# A nanobody against bacterial 8-oxo-dGTP diphosphatase

The target is a bacterial 8-oxo-dGTP diphosphatase.

Target sequence: MLRKSLIVLLALVNEKNEVLISLRKNKKEYDGYWEYPGGKVEEDETLEQAIIREIKEEINLEISKNCVAPLTFAVDQHGGSETILFLYICRKWEGSITSLLDQKIKWVKPIDLAEYEMPAPNRFLNSILRDWV

Starting nanobody, numbered sequentially along the chain: QVQLQESGGGLVQAGGSLRLSCAASGNVSSINIYGWYRQAPGKEREFVAGIFNDIANDADSVKGRFTISRDNAKNTVYLQMNSLKPEDTAVYYCAAISIALNTVYWGQGTQVTVSS

Predicted complex (target, then binder):
């Protein structure tokens, strides 16, 4: 029925109002590009469940469902497919950030995100985060 | 099951305005995103604007000219289209997306024609 990809992304915002981005490595698309932590929504899980799972898997943080809030979304259409990216924001988590997939991670001010190579849909997501933070 | 019915299309001169409506009925409580898409002859259906938890987003091609909104009491989503251009000519479709049901619902479409 729905053949489109649903992607959740999380803007983790620290007390300095920096957001965490990670470098994509060994990927078919956008290898070497920066992105917000996140991933595909699996069958039978909510957007929030997917965020919690992905963040635990990628950077070893525990995030409560009550501490994430939807911020915006973007629709990326290319090559006869459609991807819907949901950007959530979170300012509170448990644990220490560890890159579990051996990817680089970096704290960046939203206004400086334009200095980083990011997937095309991120341009819109970044603009909303910059205005919100 | 969700049913979507578009209305408000028509013929308008360049620079003019139209307001499209999309009335939703059925199991609307499961819908996470309402959206507008358009398809011009010989082209693929493209995203125009969407609304998620009262958060709106629109495509670059219509940014600053189109505004999506919703009236929850009427289960209706609107697309206010201003400063219309001939390249906006297309059939406009309302879409509703349920993440829980992994389903996208489509309306039948409404024609918008912008003359020079």

All structures and binding outcomes here are computer predictions, not measurements.

## CDR3

The first variant changes the binder's asparagine 102 to leucine, and the predicted effect is negative. Asn102 has no steady contact with the target, and with leucine the model cannot place the nanobody confidently, so no lost contact explains the result. The starting design remains the reference.

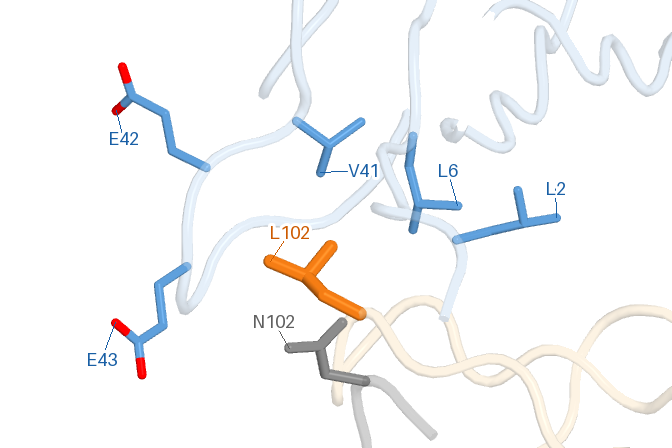
Asparagine 102 to leucine near target Leu6, Val41 and Glu42, with the old side chain gray, the new one orange and target residues blue. Here and below, any dashes link polar atoms that lie close in one sampled model; only those that persist from model to model count as bonds in the text.

Mutating isoleucine 99 to valine makes the modelled interaction much stronger. Both side chains rest on the target's hydrophobic Leu6, Leu47 and Phe86, so the contacts alone do not account for the gain. Valine, one carbon smaller, may fit this patch with less strain. This variant becomes the reference.

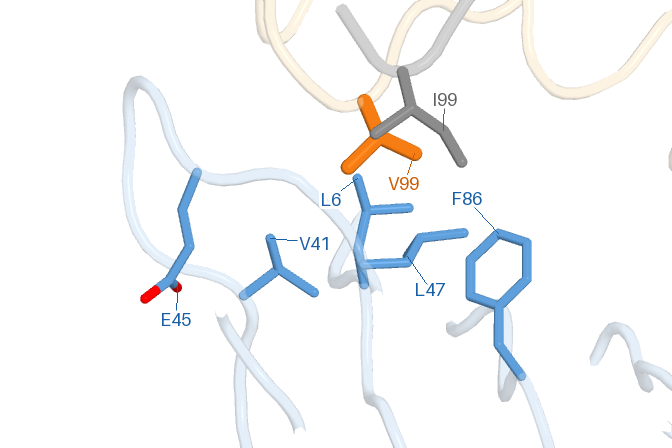
Isoleucine 99 to valine beside target Leu6, Leu47 and Phe86.

## CDR1, CDR2 and the target's strands

Together, isoleucine 33 to valine and glycine 50 to arginine are predicted to destabilize the complex greatly. In the reference, Ile33 lies against target Phe73, Ile84 and Phe86, while Gly50 only grazes Phe73. The variant has no reliable docked position. Valine may leave a gap, or arginine may not fit where there was no side chain. Neither is kept.

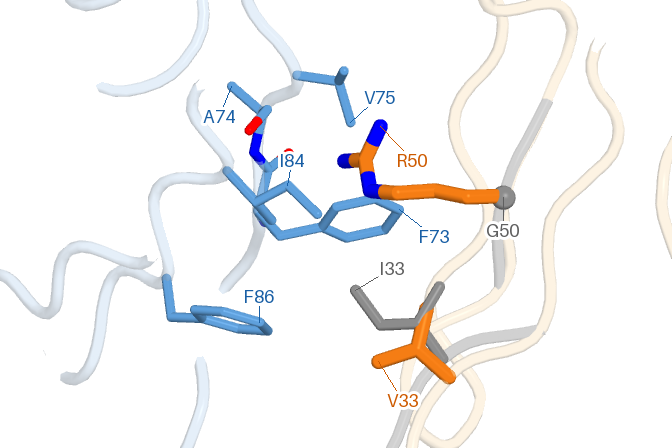
Isoleucine 33 to valine and glycine 50 to arginine, overlaid on the reference pose near target Phe73, Ile84 and Phe86.

The variant combining asparagine 53 to arginine with isoleucine 55 to leucine is superior by the score. Asn53 hardly reaches target Pro70, whereas the long, positively charged Arg53 rests on it and forms a salt bridge with Glu48. Position 55 shifts from target Leu71 and Thr72 to Pro70 and Leu71, and binder Ile33 loses touch with Ile84. The salt bridge is a plausible source of the gain, but neither mutation is tested alone. Both enter the reference.

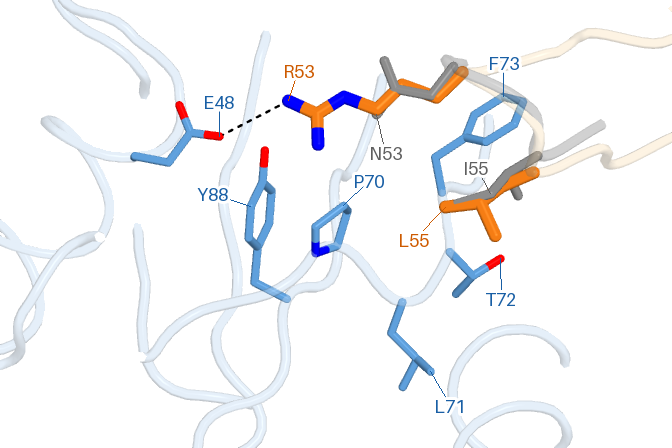
Asparagine 53 to arginine and isoleucine 55 to leucine beside target Glu48, Pro70 and Leu71.

## Positions in CDR3 and the neighboring loops

With isoleucine 97 to tryptophan, the modelled interaction gets much weaker. Ile97 only brushes target Ile84, while tryptophan presses against Lys4, Leu6, Glu82 and Ile84. More contact need not mean a better fit: the large ring may crowd the interface from this position. Ile97 stays.

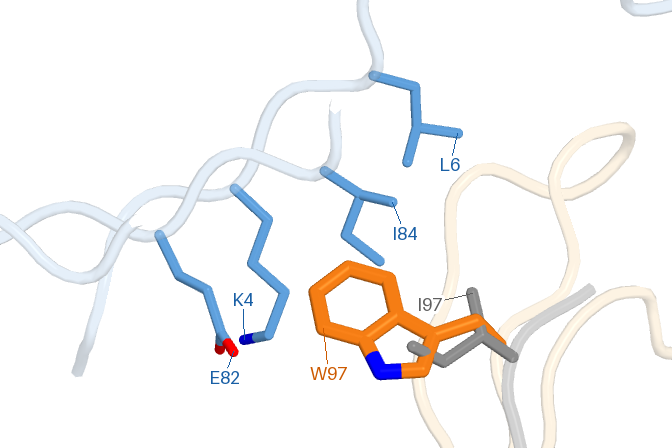
Isoleucine 97 to tryptophan among target Lys4, Leu6, Glu82 and Ile84.

Pairing glycine 50 to asparagine with phenylalanine 52 to leucine has a strongly negative predicted effect. The reference's Phe52 ring nestles among target Leu47, Pro70, Phe73, Phe86 and Tyr88, and the variant cannot be docked with confidence. Leucine may underfill that site, or a side chain at 50 may collide with Phe73. Both mutations are dropped.

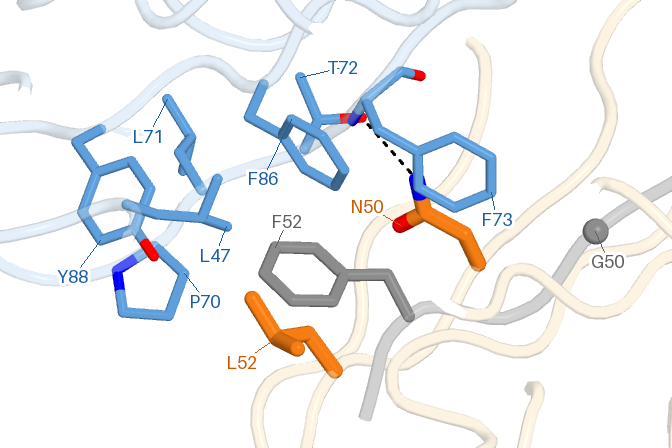
Glycine 50 to asparagine and phenylalanine 52 to leucine near target Leu47, Pro70, Phe73, Phe86 and Tyr88.

Next come asparagine 32 to aspartate and leucine 55 to glutamine, a pair far inferior by the score. In the reference, Asn32 skims target Leu47 and Leu55 covers Pro70 and Leu71. The variant puts a charge and a polar amide by these nonpolar residues, and its placement is uncertain. Either could be responsible, and the reference stands.

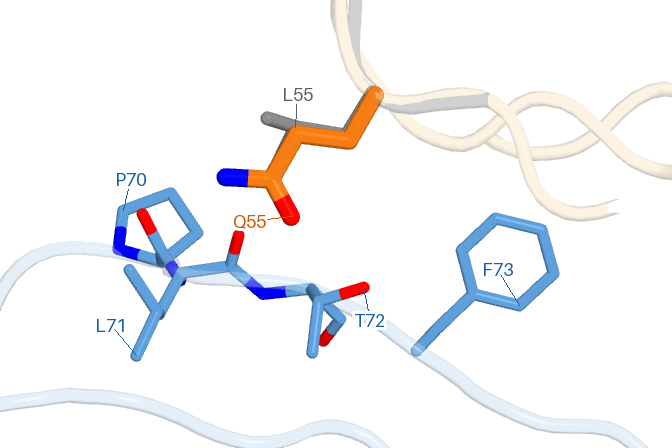
Leucine 55 to glutamine, overlaid on the reference pose beside target Pro70 and Leu71.

Changing phenylalanine 52 to tyrosine along with asparagine 57 to histidine is predicted to destabilize the complex severely. Asn57 normally hydrogen-bonds to the backbone of target Phe73 and lies against Phe73 and Phe124. Histidine may miss that bond, while tyrosine brings a hydroxyl into the largely hydrophobic site around Phe52. No dependable structure emerges to test either idea, and both are discarded.

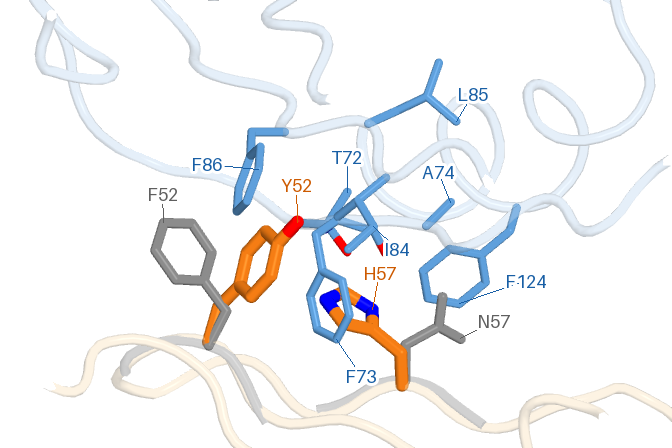
Phenylalanine 52 to tyrosine and asparagine 57 to histidine, overlaid on the reference pose near target Phe73, Phe86 and Phe124.

For asparagine 32 to aspartate with phenylalanine 52 to proline, the predicted effect is strongly negative. The model again finds no convincing placement. Proline removes the aromatic ring and constrains the backbone, but its effect cannot be separated from that of the charge near target Leu47. The reference is unchanged.

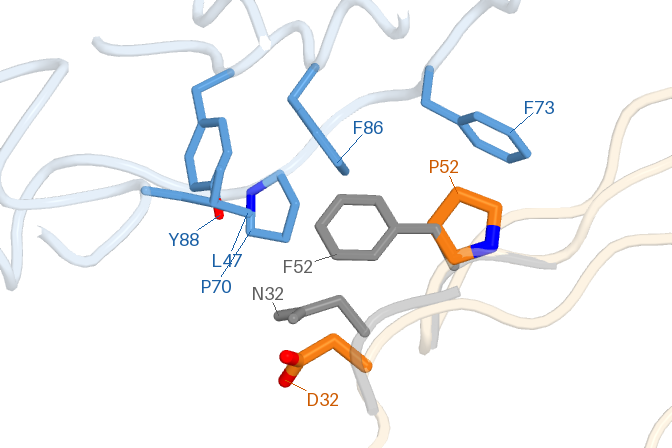
Asparagine 32 to aspartate and phenylalanine 52 to proline, overlaid on the reference pose near target Leu47, Phe73 and Phe86.

## CDR3 and the target's N-terminal strand

Leucine 101 to arginine and valine 104 to tryptophan together are predicted to stabilize the complex. Position 101 makes no lasting target contact before or after. Val104 reaches only target Lys4, whereas Trp104 spreads over Lys4, Leu6 and Ile84 and hydrogen-bonds to Glu82. Binder Ile33 also regains Ile84.

The contacts point to tryptophan as the likelier contributor, though it is not isolated. It meets the same target residues that Trp97 does, which suggests that the position a ring comes from matters. Both mutations join the reference.

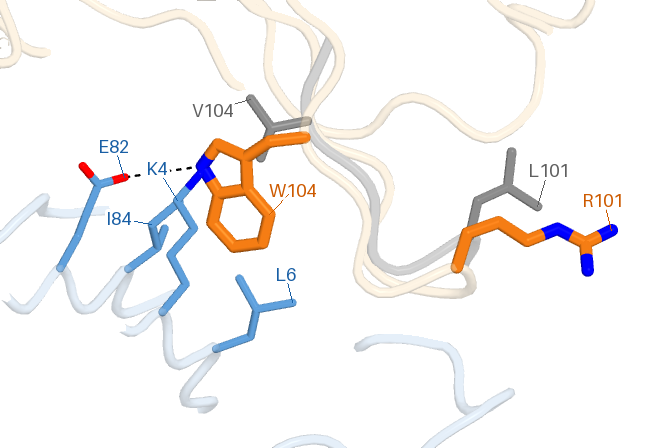
Leucine 101 to arginine and valine 104 to tryptophan, with target Lys4, Leu6, Glu82 and Ile84.

## CDR2, CDR1 and the surface from Leu47 to Phe73

Alanine 56 to threonine leaves the modelled interaction essentially unchanged. Alanine grazes target Phe73, threonine grazes Phe73 and Phe124, and binder Phe52 loses contact with Tyr88. Position 56 seems peripheral, and the reference keeps alanine.

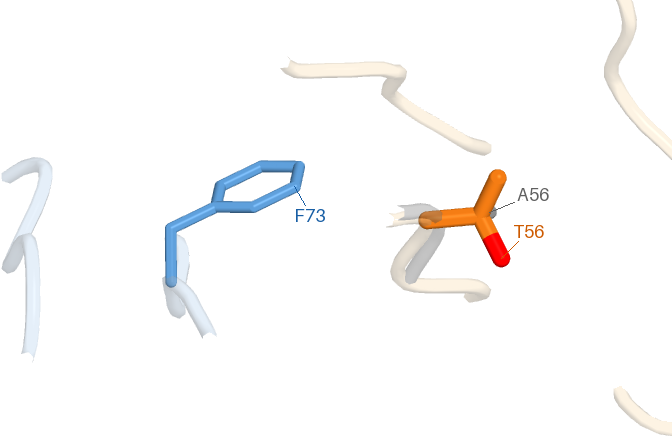
Alanine 56 to threonine beside target Phe73.

A variant carrying asparagine 32 to aspartate and leucine 55 to phenylalanine is far inferior by the score. It has no trustworthy docked structure. Phenylalanine might be too bulky against target Pro70 and Leu71, but the aspartate again clouds the reading. Neither is adopted.

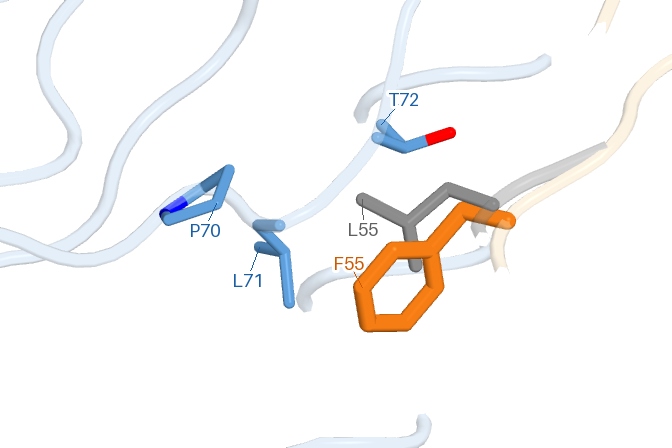
Leucine 55 to phenylalanine, overlaid on the reference pose near target Pro70, Leu71 and Thr72.

On its own, asparagine 32 to aspartate is predicted to destabilize the complex greatly. Although Asn32 only skims target Leu47, this change of similar shape leaves the docking unresolved. The negative charge may be repelled by nearby target Glu45 and Glu48, or it may disturb the loop. Since aspartate alone does this much, the earlier pairs containing it say little about Gln55, Pro52 or Phe55. Asn32 stays.

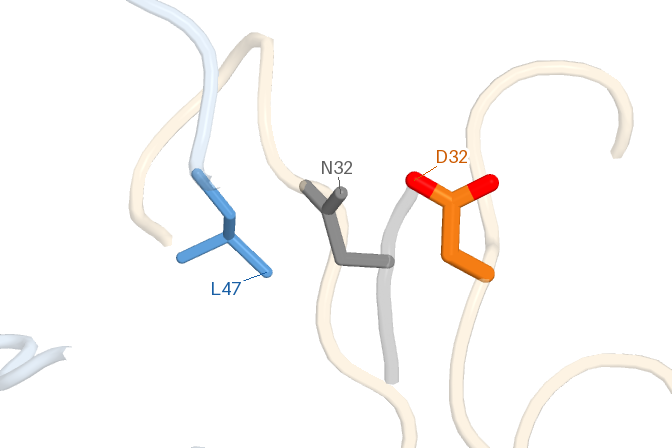
Asparagine 32 to aspartate beside target Leu47.

When isoleucine 33 is mutated to alanine, the modelled interaction becomes far weaker. Alanine keeps none of isoleucine's steady contacts with target Phe73, Ile84 and Phe86. CDR3 also shifts: binder Ile97 trades Ile84 for Leu6, and Trp104 loses Leu6 and its hydrogen bond to Glu82, now just resting against that glutamate. Ile33 appears both to fill space and to steady its neighbors, and it is retained.

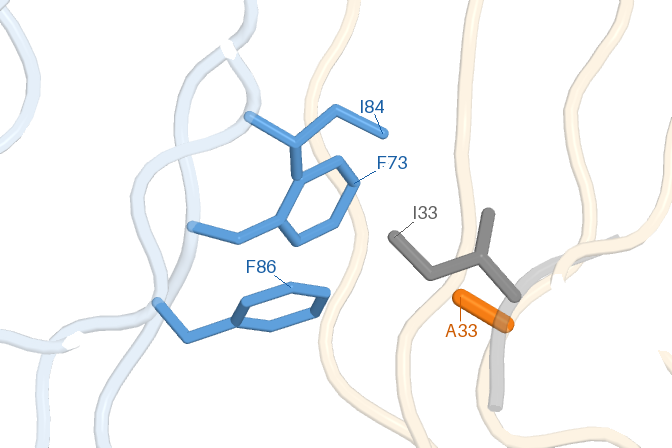
Isoleucine 33 to alanine facing target Phe73, Ile84 and Phe86.

Leucine 55 to proline has a large negative predicted effect. Leucine covers target Pro70 and Leu71, but proline scarcely meets Pro70. The Arg53 salt bridge with Glu48 disappears, binder Phe52 exchanges Leu47 for Thr72, and Ile97 leaves Ile84. Such widespread changes suggest that proline reshapes CDR2 and shifts the nanobody. The reference keeps Leu55.

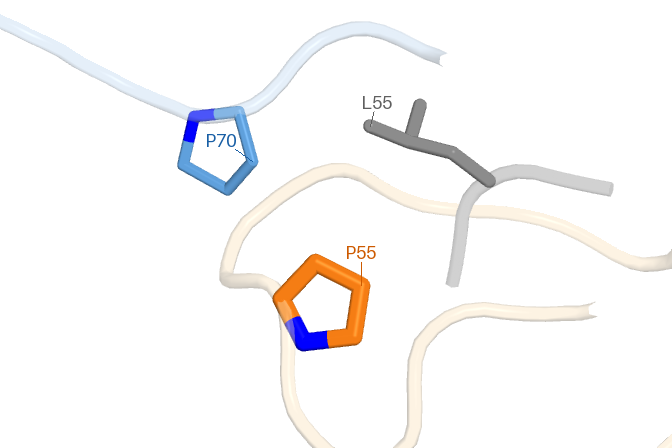
Leucine 55 to proline beside target Pro70, with the reference binder overlaid on the variant's pose.

Combining phenylalanine 52 to leucine with isoleucine 97 to threonine makes the modelled interaction much weaker. The mutations remove the ring near target Phe73 and Phe86 and put a polar group where Ile97 meets Ile84, and no confident placement results. Leu52 has now fared badly with different partners, which casts suspicion on it without isolating it. Neither mutation is kept.

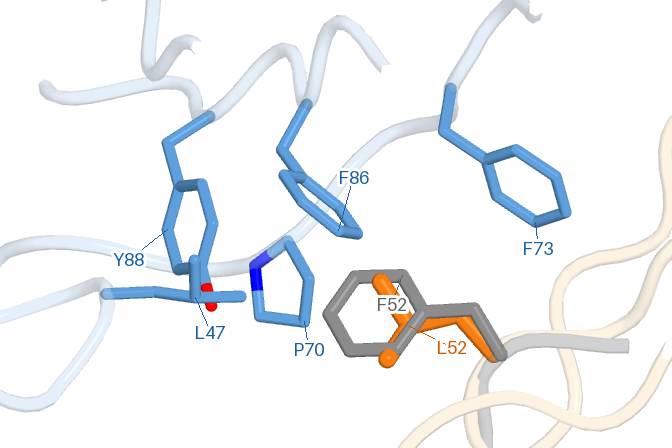
Phenylalanine 52 to leucine among target Leu47, Pro70, Phe73, Phe86 and Tyr88.

## The whole interface

The best design carries Arg53, Leu55, Val99, Arg101 and Trp104. It is far superior to the start by the score, and its interface is predicted with confidence.

Final sequence: QVQLQESGGGLVQAGGSLRLSCAASGNVSSINIYGWYRQAPGKEREFVAGIFRDLANDADSVKGRFTISRDNAKNTVYLQMNSLKPEDTAVYYCAAISVARNTWYWGQGTQVTVSS

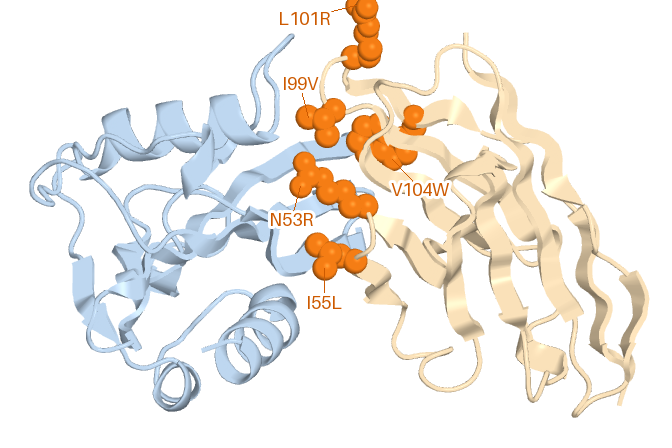
The final complex, with the target pale blue, the binder pale orange and side chains that differ from the start as orange spheres.

The predictions favor close-fitting hydrophobic side chains over the target's Leu6, Leu47, Phe73, Ile84 and Phe86. On the binder, that means isoleucine at 33 and 97, a compact valine at 99 and probably phenylalanine at 52, although that position is never changed alone. Leucine at 55 covers target Pro70 and Leu71.

Around this core, the favored design pairs Arg53 with target Glu48, Asn57 with the Phe73 backbone, and Trp104 with Lys4, Leu6, Ile84 and Glu82. The unmutated framework contributes too: binder Tyr37 hydrogen-bonds to Glu82, and binder Phe47 rests on Val75 and makes a backbone hydrogen bond with Gln77.

The predictions argue against aspartate at binder position 32, alanine at 33, proline at 55, tryptophan at 97 and leucine at 102. Adding a side chain at Gly50 also looks risky, though that evidence comes only from paired mutations.